Designing an antibody Fv against KhpA

The target is the RNA-binding protein KhpA from Eubacteriales: MSTDISELQELLLFLCRSLVLDTEAVQVKIDEQGNTVAMKVTCSPDDMGRLIGRGGRRAQAIRVLMKAKASQVDRRVVIDFVD

The starting Fv, numbered sequentially along each chain: VH: EVKLVESGGGLGQPGGSLRLSCATSGFDISDVELNWARQPPGKALEWLGFIFSSILGSTTEYSASVKGRFTISRDNSQGILYLQMNTLRAEDSATYYCARDDITDPMYWGQGTSVTVSS VL: DVLMTQTPLSLPVSLGDQASISCRFSQSLSNRSLIYLLEWYLQKSGQSPKLLIYKASKLASGVPDRFSGSGSGTDFTLKISRVEAEDLGVYYCFQAFLLPDTFGGGTKLEIK

All structures and binding outcomes described here are computed predictions, not laboratory measurements.

Q: What happens with heavy-chain I103P in CDR-H3 and light-chain L37W in CDR-L1?

A: Predicted affinity increases, and this design becomes the baseline. Proline lies against target G53 and R58, as isoleucine does. The leucine meets only target R54, whereas tryptophan spans G53, R54 and G55. Glycines leave their backbone exposed, so a broad ring plausibly suits this loop, although the step does not separate the two mutations.

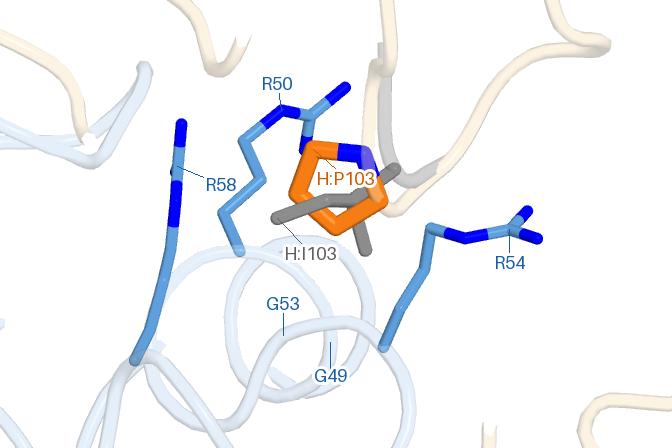
Heavy-chain I103P, old side chain gray and new one orange, with target R50, G53, R54 and R58 in blue. Throughout, dashed lines are the polar contacts of just the one model drawn; the text goes by what most predictions agree on, which may be fewer bonds.

Q: How does light-chain D101E, in CDR-L3, affect the design?

A: It is expected to be a weaker binder, so the baseline stands. Aspartate forms a salt bridge with target R57. The glutamate variant cannot be placed reliably, leaving its contacts unknown. Since the charge is unchanged, side-chain length probably matters here.

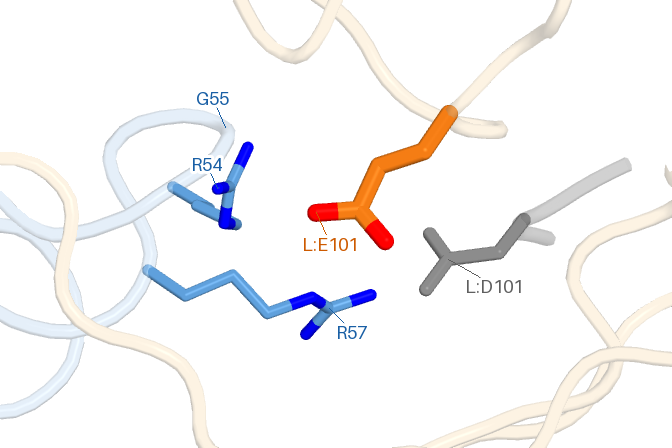
Light-chain D101E with target R54, G55 and R57.

Q: What about heavy-chain P103L in CDR-H3?

A: The prediction is about level, and proline stays. Leucine keeps the contacts with target G53 and R58 and also reaches R50 and R54. Touching more of the target does not necessarily raise predicted affinity.

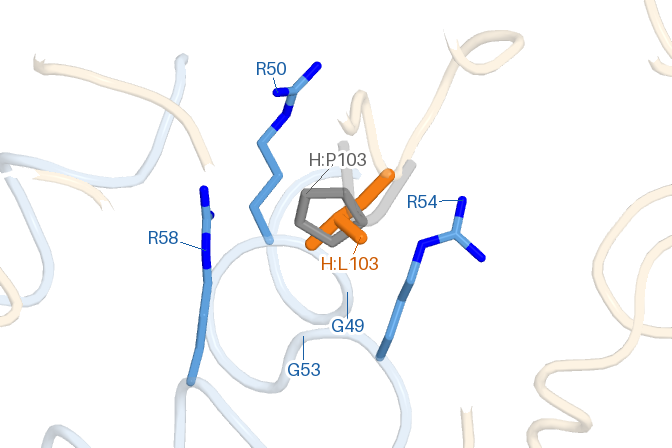
Heavy-chain P103L with target R50, G53, R54 and R58.

Q: Where does light-chain A96L, in CDR-L3, take us?

A: It comes out ahead in the prediction and joins the baseline. Both residues rest against target R54 and make a backbone hydrogen bond to R57. Leucine also reaches target G55, while light-chain W37 gains contact with target G56. Fuller coverage of the glycine-rich loop is the likely benefit.

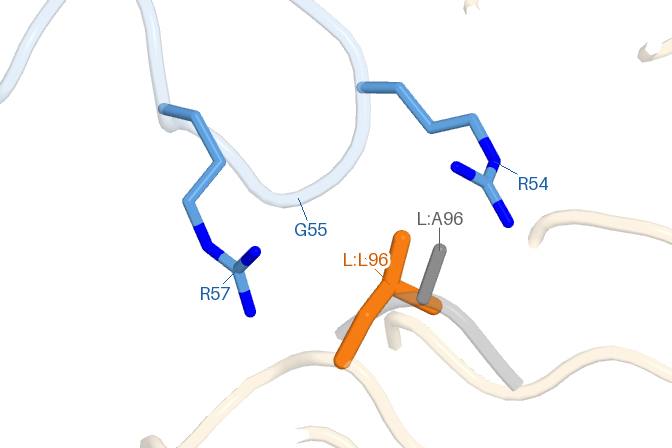
Light-chain A96L with target R54, G55 and R57.

Q: Suppose we combine heavy-chain I55V in CDR-H2 with heavy-chain D105A and P106A in CDR-H3?

A: The result is superior by the score, and all three are carried forward. Valine stays on the largely hydrophobic patch of target F14, S18 and L19 but gives up L15. Heavy-chain positions 105 and 106 have no lasting contact before or after, and heavy-chain P103 loses target G53. These contacts do not explain the gain, and no single mutation can claim it.

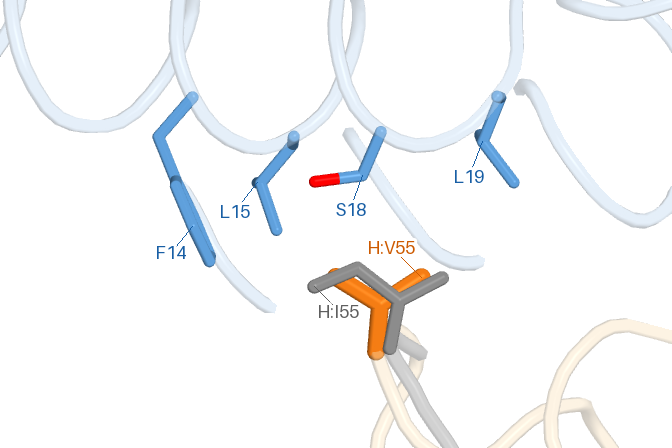
Heavy-chain I55V with target F14, L15, S18 and L19.

Q: What does heavy-chain E33Q do in CDR-H1?

A: Predicted affinity decreases sharply, and the baseline keeps glutamate. That residue lies against target R58 and forms a salt bridge with it, whereas glutamine only grazes R57. The two side chains are nearly the same size, which points to the negative charge as the important feature.

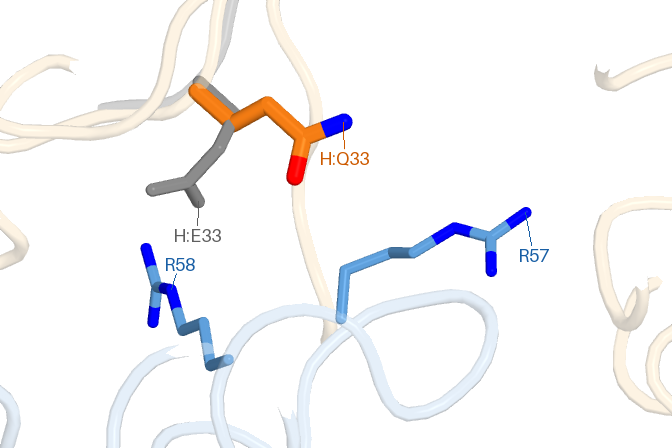
Heavy-chain E33Q with target R57 and R58.

Q: How do heavy-chain P103D and light-chain W37Q fare together?

A: They come out far behind in the prediction, and neither is kept. Aspartate retains proline's contact with target R50 and adds salt bridges to R50 and R58. Glutamine touches target G55 and hydrogen-bonds to its backbone, but tryptophan's contacts with I52, R54 and G56 disappear. The new polar bonds may not repay the lost packing, though either mutation could be responsible.

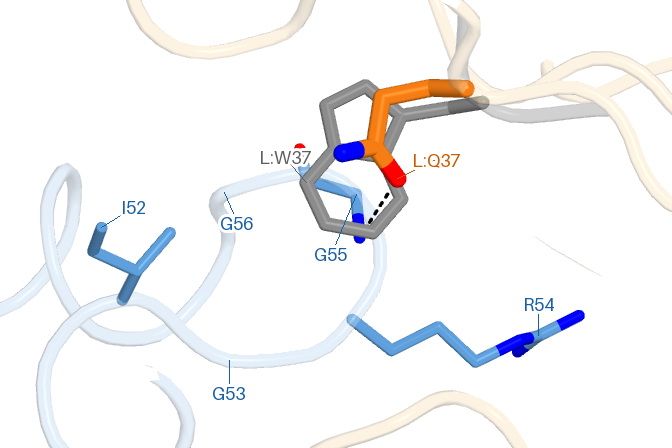
Light-chain W37Q with target I52 through G56.

Q: What follows from heavy-chain D31S in CDR-H1, heavy-chain D101S in CDR-H3 and light-chain W37Y?

A: This design is expected to be a much weaker binder and is set aside. Heavy-chain position 31 goes from brushing target R58 to making a backbone hydrogen bond with it. Heavy-chain position 101 trades packing and a salt bridge with target R54 for a hydrogen bond. Tyrosine covers only target G55, where tryptophan also covers I52, R54 and G56. Lost charge pairing and lost coverage may both contribute.

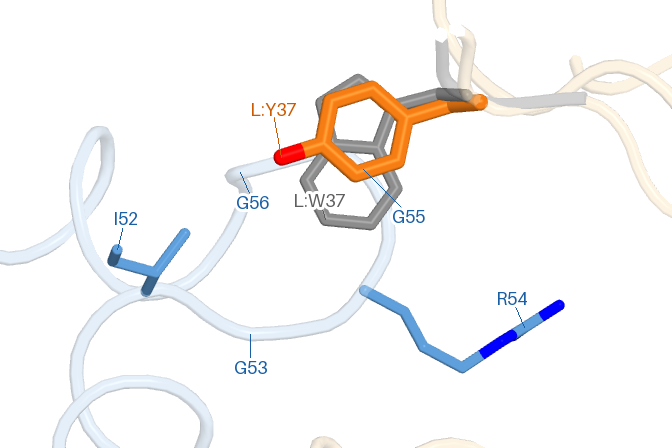
Light-chain W37Y with target I52 through G56.

Q: And if light-chain W37Y is paired with light-chain L96A?

A: The pair is inferior by the score, leaving the baseline unchanged. This time tyrosine touches only target R54. Alanine keeps R54 and makes a backbone hydrogen bond to R57, but loses G55. Because this step also undoes a favorable mutation, tyrosine's own effect remains uncertain.

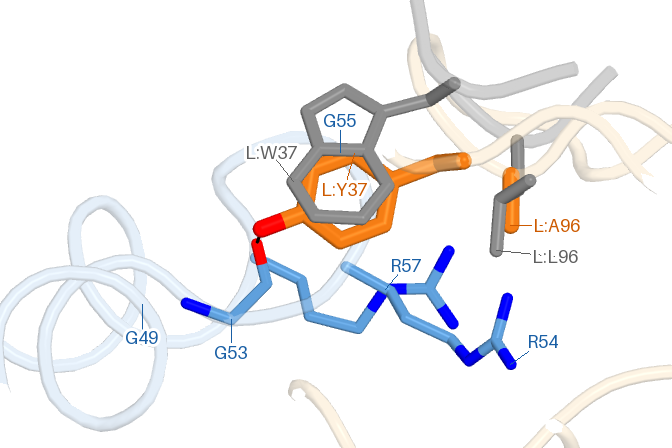
Light-chain W37Y and L96A with target G53, R54, G55 and R57, the old binder laid onto the new pose.

Q: What comes of heavy-chain E33D in CDR-H1 with heavy-chain F52L in CDR-H2?

A: The design is expected to be a stronger binder and becomes the baseline. Aspartate preserves both the packing and the salt bridge with target R58, consistent with a need for negative charge there. Leucine stays against target R57 but lacks phenylalanine's contact with A61. The contacts reveal neither why the pair helps nor which mutation matters more.

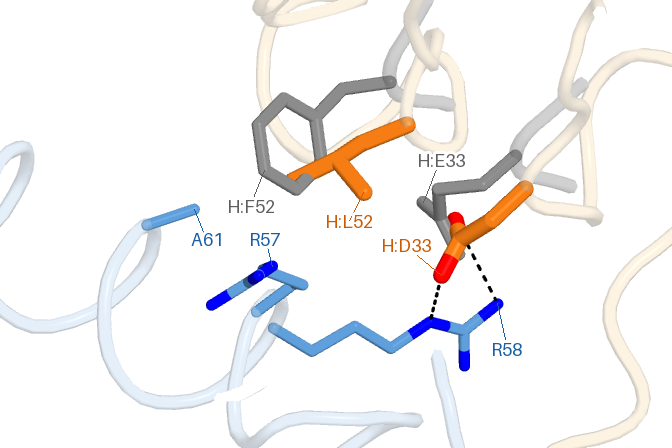
Heavy-chain F52L and E33D with target R57, R58 and A61.

Q: How does the design respond to heavy-chain F50W and L56A in CDR-H2, plus light-chain L96Y?

A: Predicted affinity decreases greatly, and all three are dropped. In the baseline, heavy-chain F50 meets target R57, heavy-chain L56 sits against target L19, R58 and A61, and light-chain L96 covers target R54 and G55. The variant has no trustworthy modelled arrangement, so crowding by the larger rings and a gap left by alanine are only possibilities.

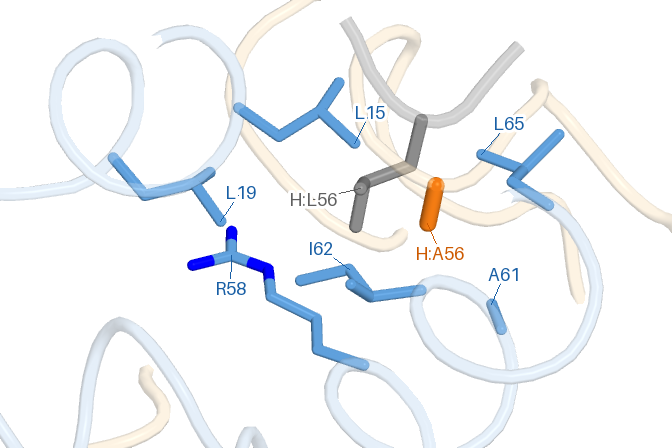
Heavy-chain L56A with target L15, L19, R58, A61, I62 and L65.

Q: What should we expect from heavy-chain D31P, heavy-chain S53R in CDR-H2 and light-chain W37I?

A: The combination is far inferior by the score, and the baseline holds. Proline loses the backbone hydrogen bond to target R58, and isoleucine keeps none of tryptophan's contacts. Where serine only skims target L19 and R58, arginine presses on L19 and hydrogen-bonds to the S18 backbone, but brings positive charge near R58.

The binder also shifts. Heavy-chain D101 gains a salt bridge to target R58, heavy-chain D33 loses its packing there, heavy-chain V55 leaves target S18 and L19, and light-chain K55 approaches target R50. Repulsion and lost packing probably share the blame.

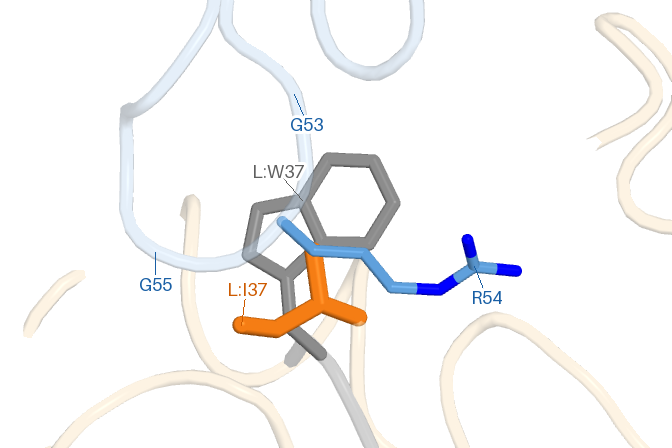
Light-chain W37I with target G53, R54 and G55, the old binder laid onto the new pose.

Q: What is the effect of heavy-chain D33F with heavy-chain P103A?

A: A much weaker binder is expected, so neither is adopted. Phenylalanine lies against target R57 and R58 but cannot form aspartate's salt bridge, and heavy-chain L52 loses target R57. Alanine touches target R50, as proline does. Given the result for heavy-chain E33Q, the missing charge is the likelier cause.

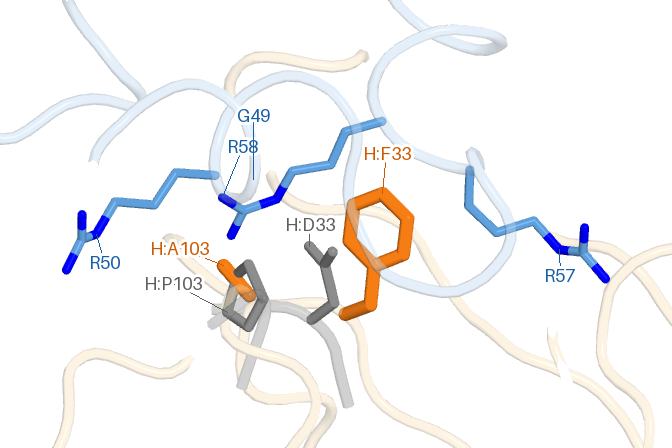
Heavy-chain P103A and D33F with target G49, R50, R57 and R58.

Q: How about heavy-chain D31E with light-chain F97M in CDR-L3?

A: Predicted affinity is essentially unchanged, and the baseline stays. Glutamate keeps the backbone hydrogen bond to target R58, which need not depend on side-chain length. Neither residue at light-chain position 97 engages the target consistently.

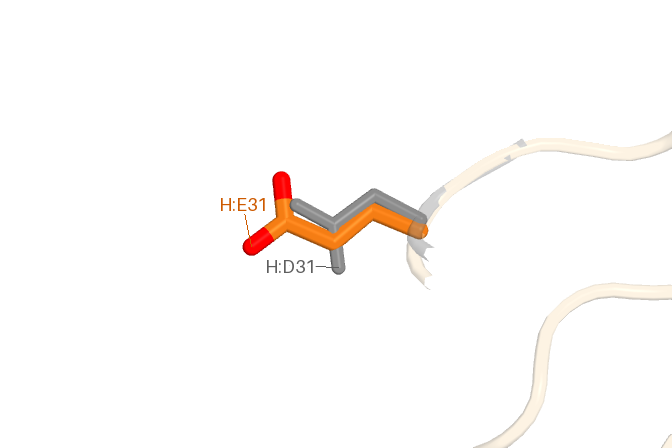
Heavy-chain D31E, with no target residue close enough to be drawn.

Q: Where do heavy-chain V32T in CDR-H1, heavy-chain M107D in CDR-H3 and light-chain L96V leave us?

A: They roughly tie with the baseline in the prediction and are not carried forward. Heavy-chain position 32 only grazes target R58 either way. Aspartate loses methionine's contact with target R54, and light-chain V96 keeps R54 but loses G55. New contacts may compensate: heavy-chain P103 touches target R58 and forms a backbone-to-backbone hydrogen bond with R54, while light-chain Y41 also hydrogen-bonds to R54.

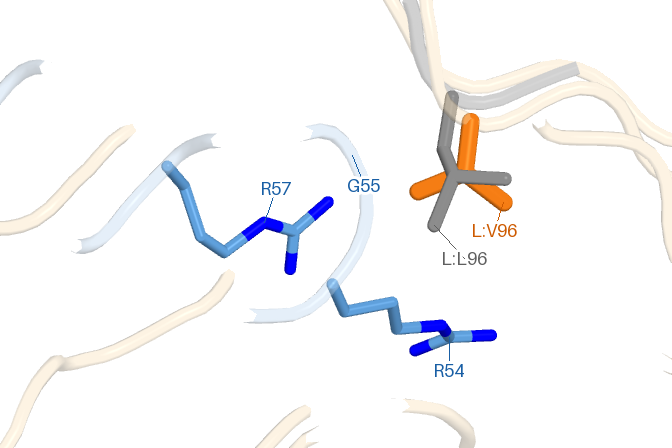
Light-chain L96V with target R54, G55 and R57.

The best design overall carries heavy-chain E33D, F52L, I55V, I103P, D105A and P106A with light-chain L37W and A96L. It comes out far ahead of the start in the prediction, and its interface is modelled with confidence.

Its sequence is: VH: EVKLVESGGGLGQPGGSLRLSCATSGFDISDVDLNWARQPPGKALEWLGFILSSVLGSTTEYSASVKGRFTISRDNSQGILYLQMNTLRAEDSATYYCARDDPTAAMYWGQGTSVTVSS VL: DVLMTQTPLSLPVSLGDQASISCRFSQSLSNRSLIYWLEWYLQKSGQSPKLLIYKASKLASGVPDRFSGSGSGTDFTLKISRVEAEDLGVYYCFQLFLLPDTFGGGTKLEIK

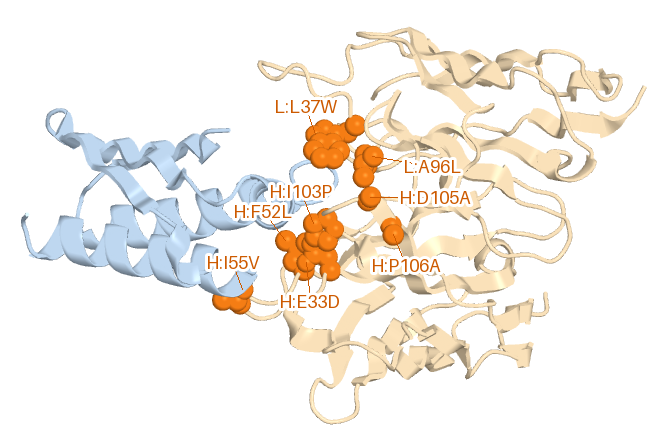
The whole final complex, target pale blue and binder pale orange, with side chains that differ from the start as orange spheres.

What, then, does KhpA want from a binder? The predictions favor acidic side chains facing its arginines: heavy-chain D33 for target R58, light-chain D101 for target R57, and heavy-chain D101 with light-chain E39 for target R54. Either acid serves at heavy-chain position 33, while light-chain position 101 prefers aspartate.

They also favor broad packing over the target's glycine-rich loop, from leucine at light-chain position 96 and apparently tryptophan at light-chain position 37, which is never changed alone. Hydrophobic heavy-chain residues fill out the interface, with F50 and L52 against target R57, P103 against target R50, and V55 and L56 on the target helices around F14, L19 and A61.

The clearest things to avoid are neutralizing heavy-chain position 33 and lengthening light-chain D101. Combined mutations also argue, less directly, against shrinking light-chain W37, removing the charge of heavy-chain D101, or placing positive charge beside the target's arginines.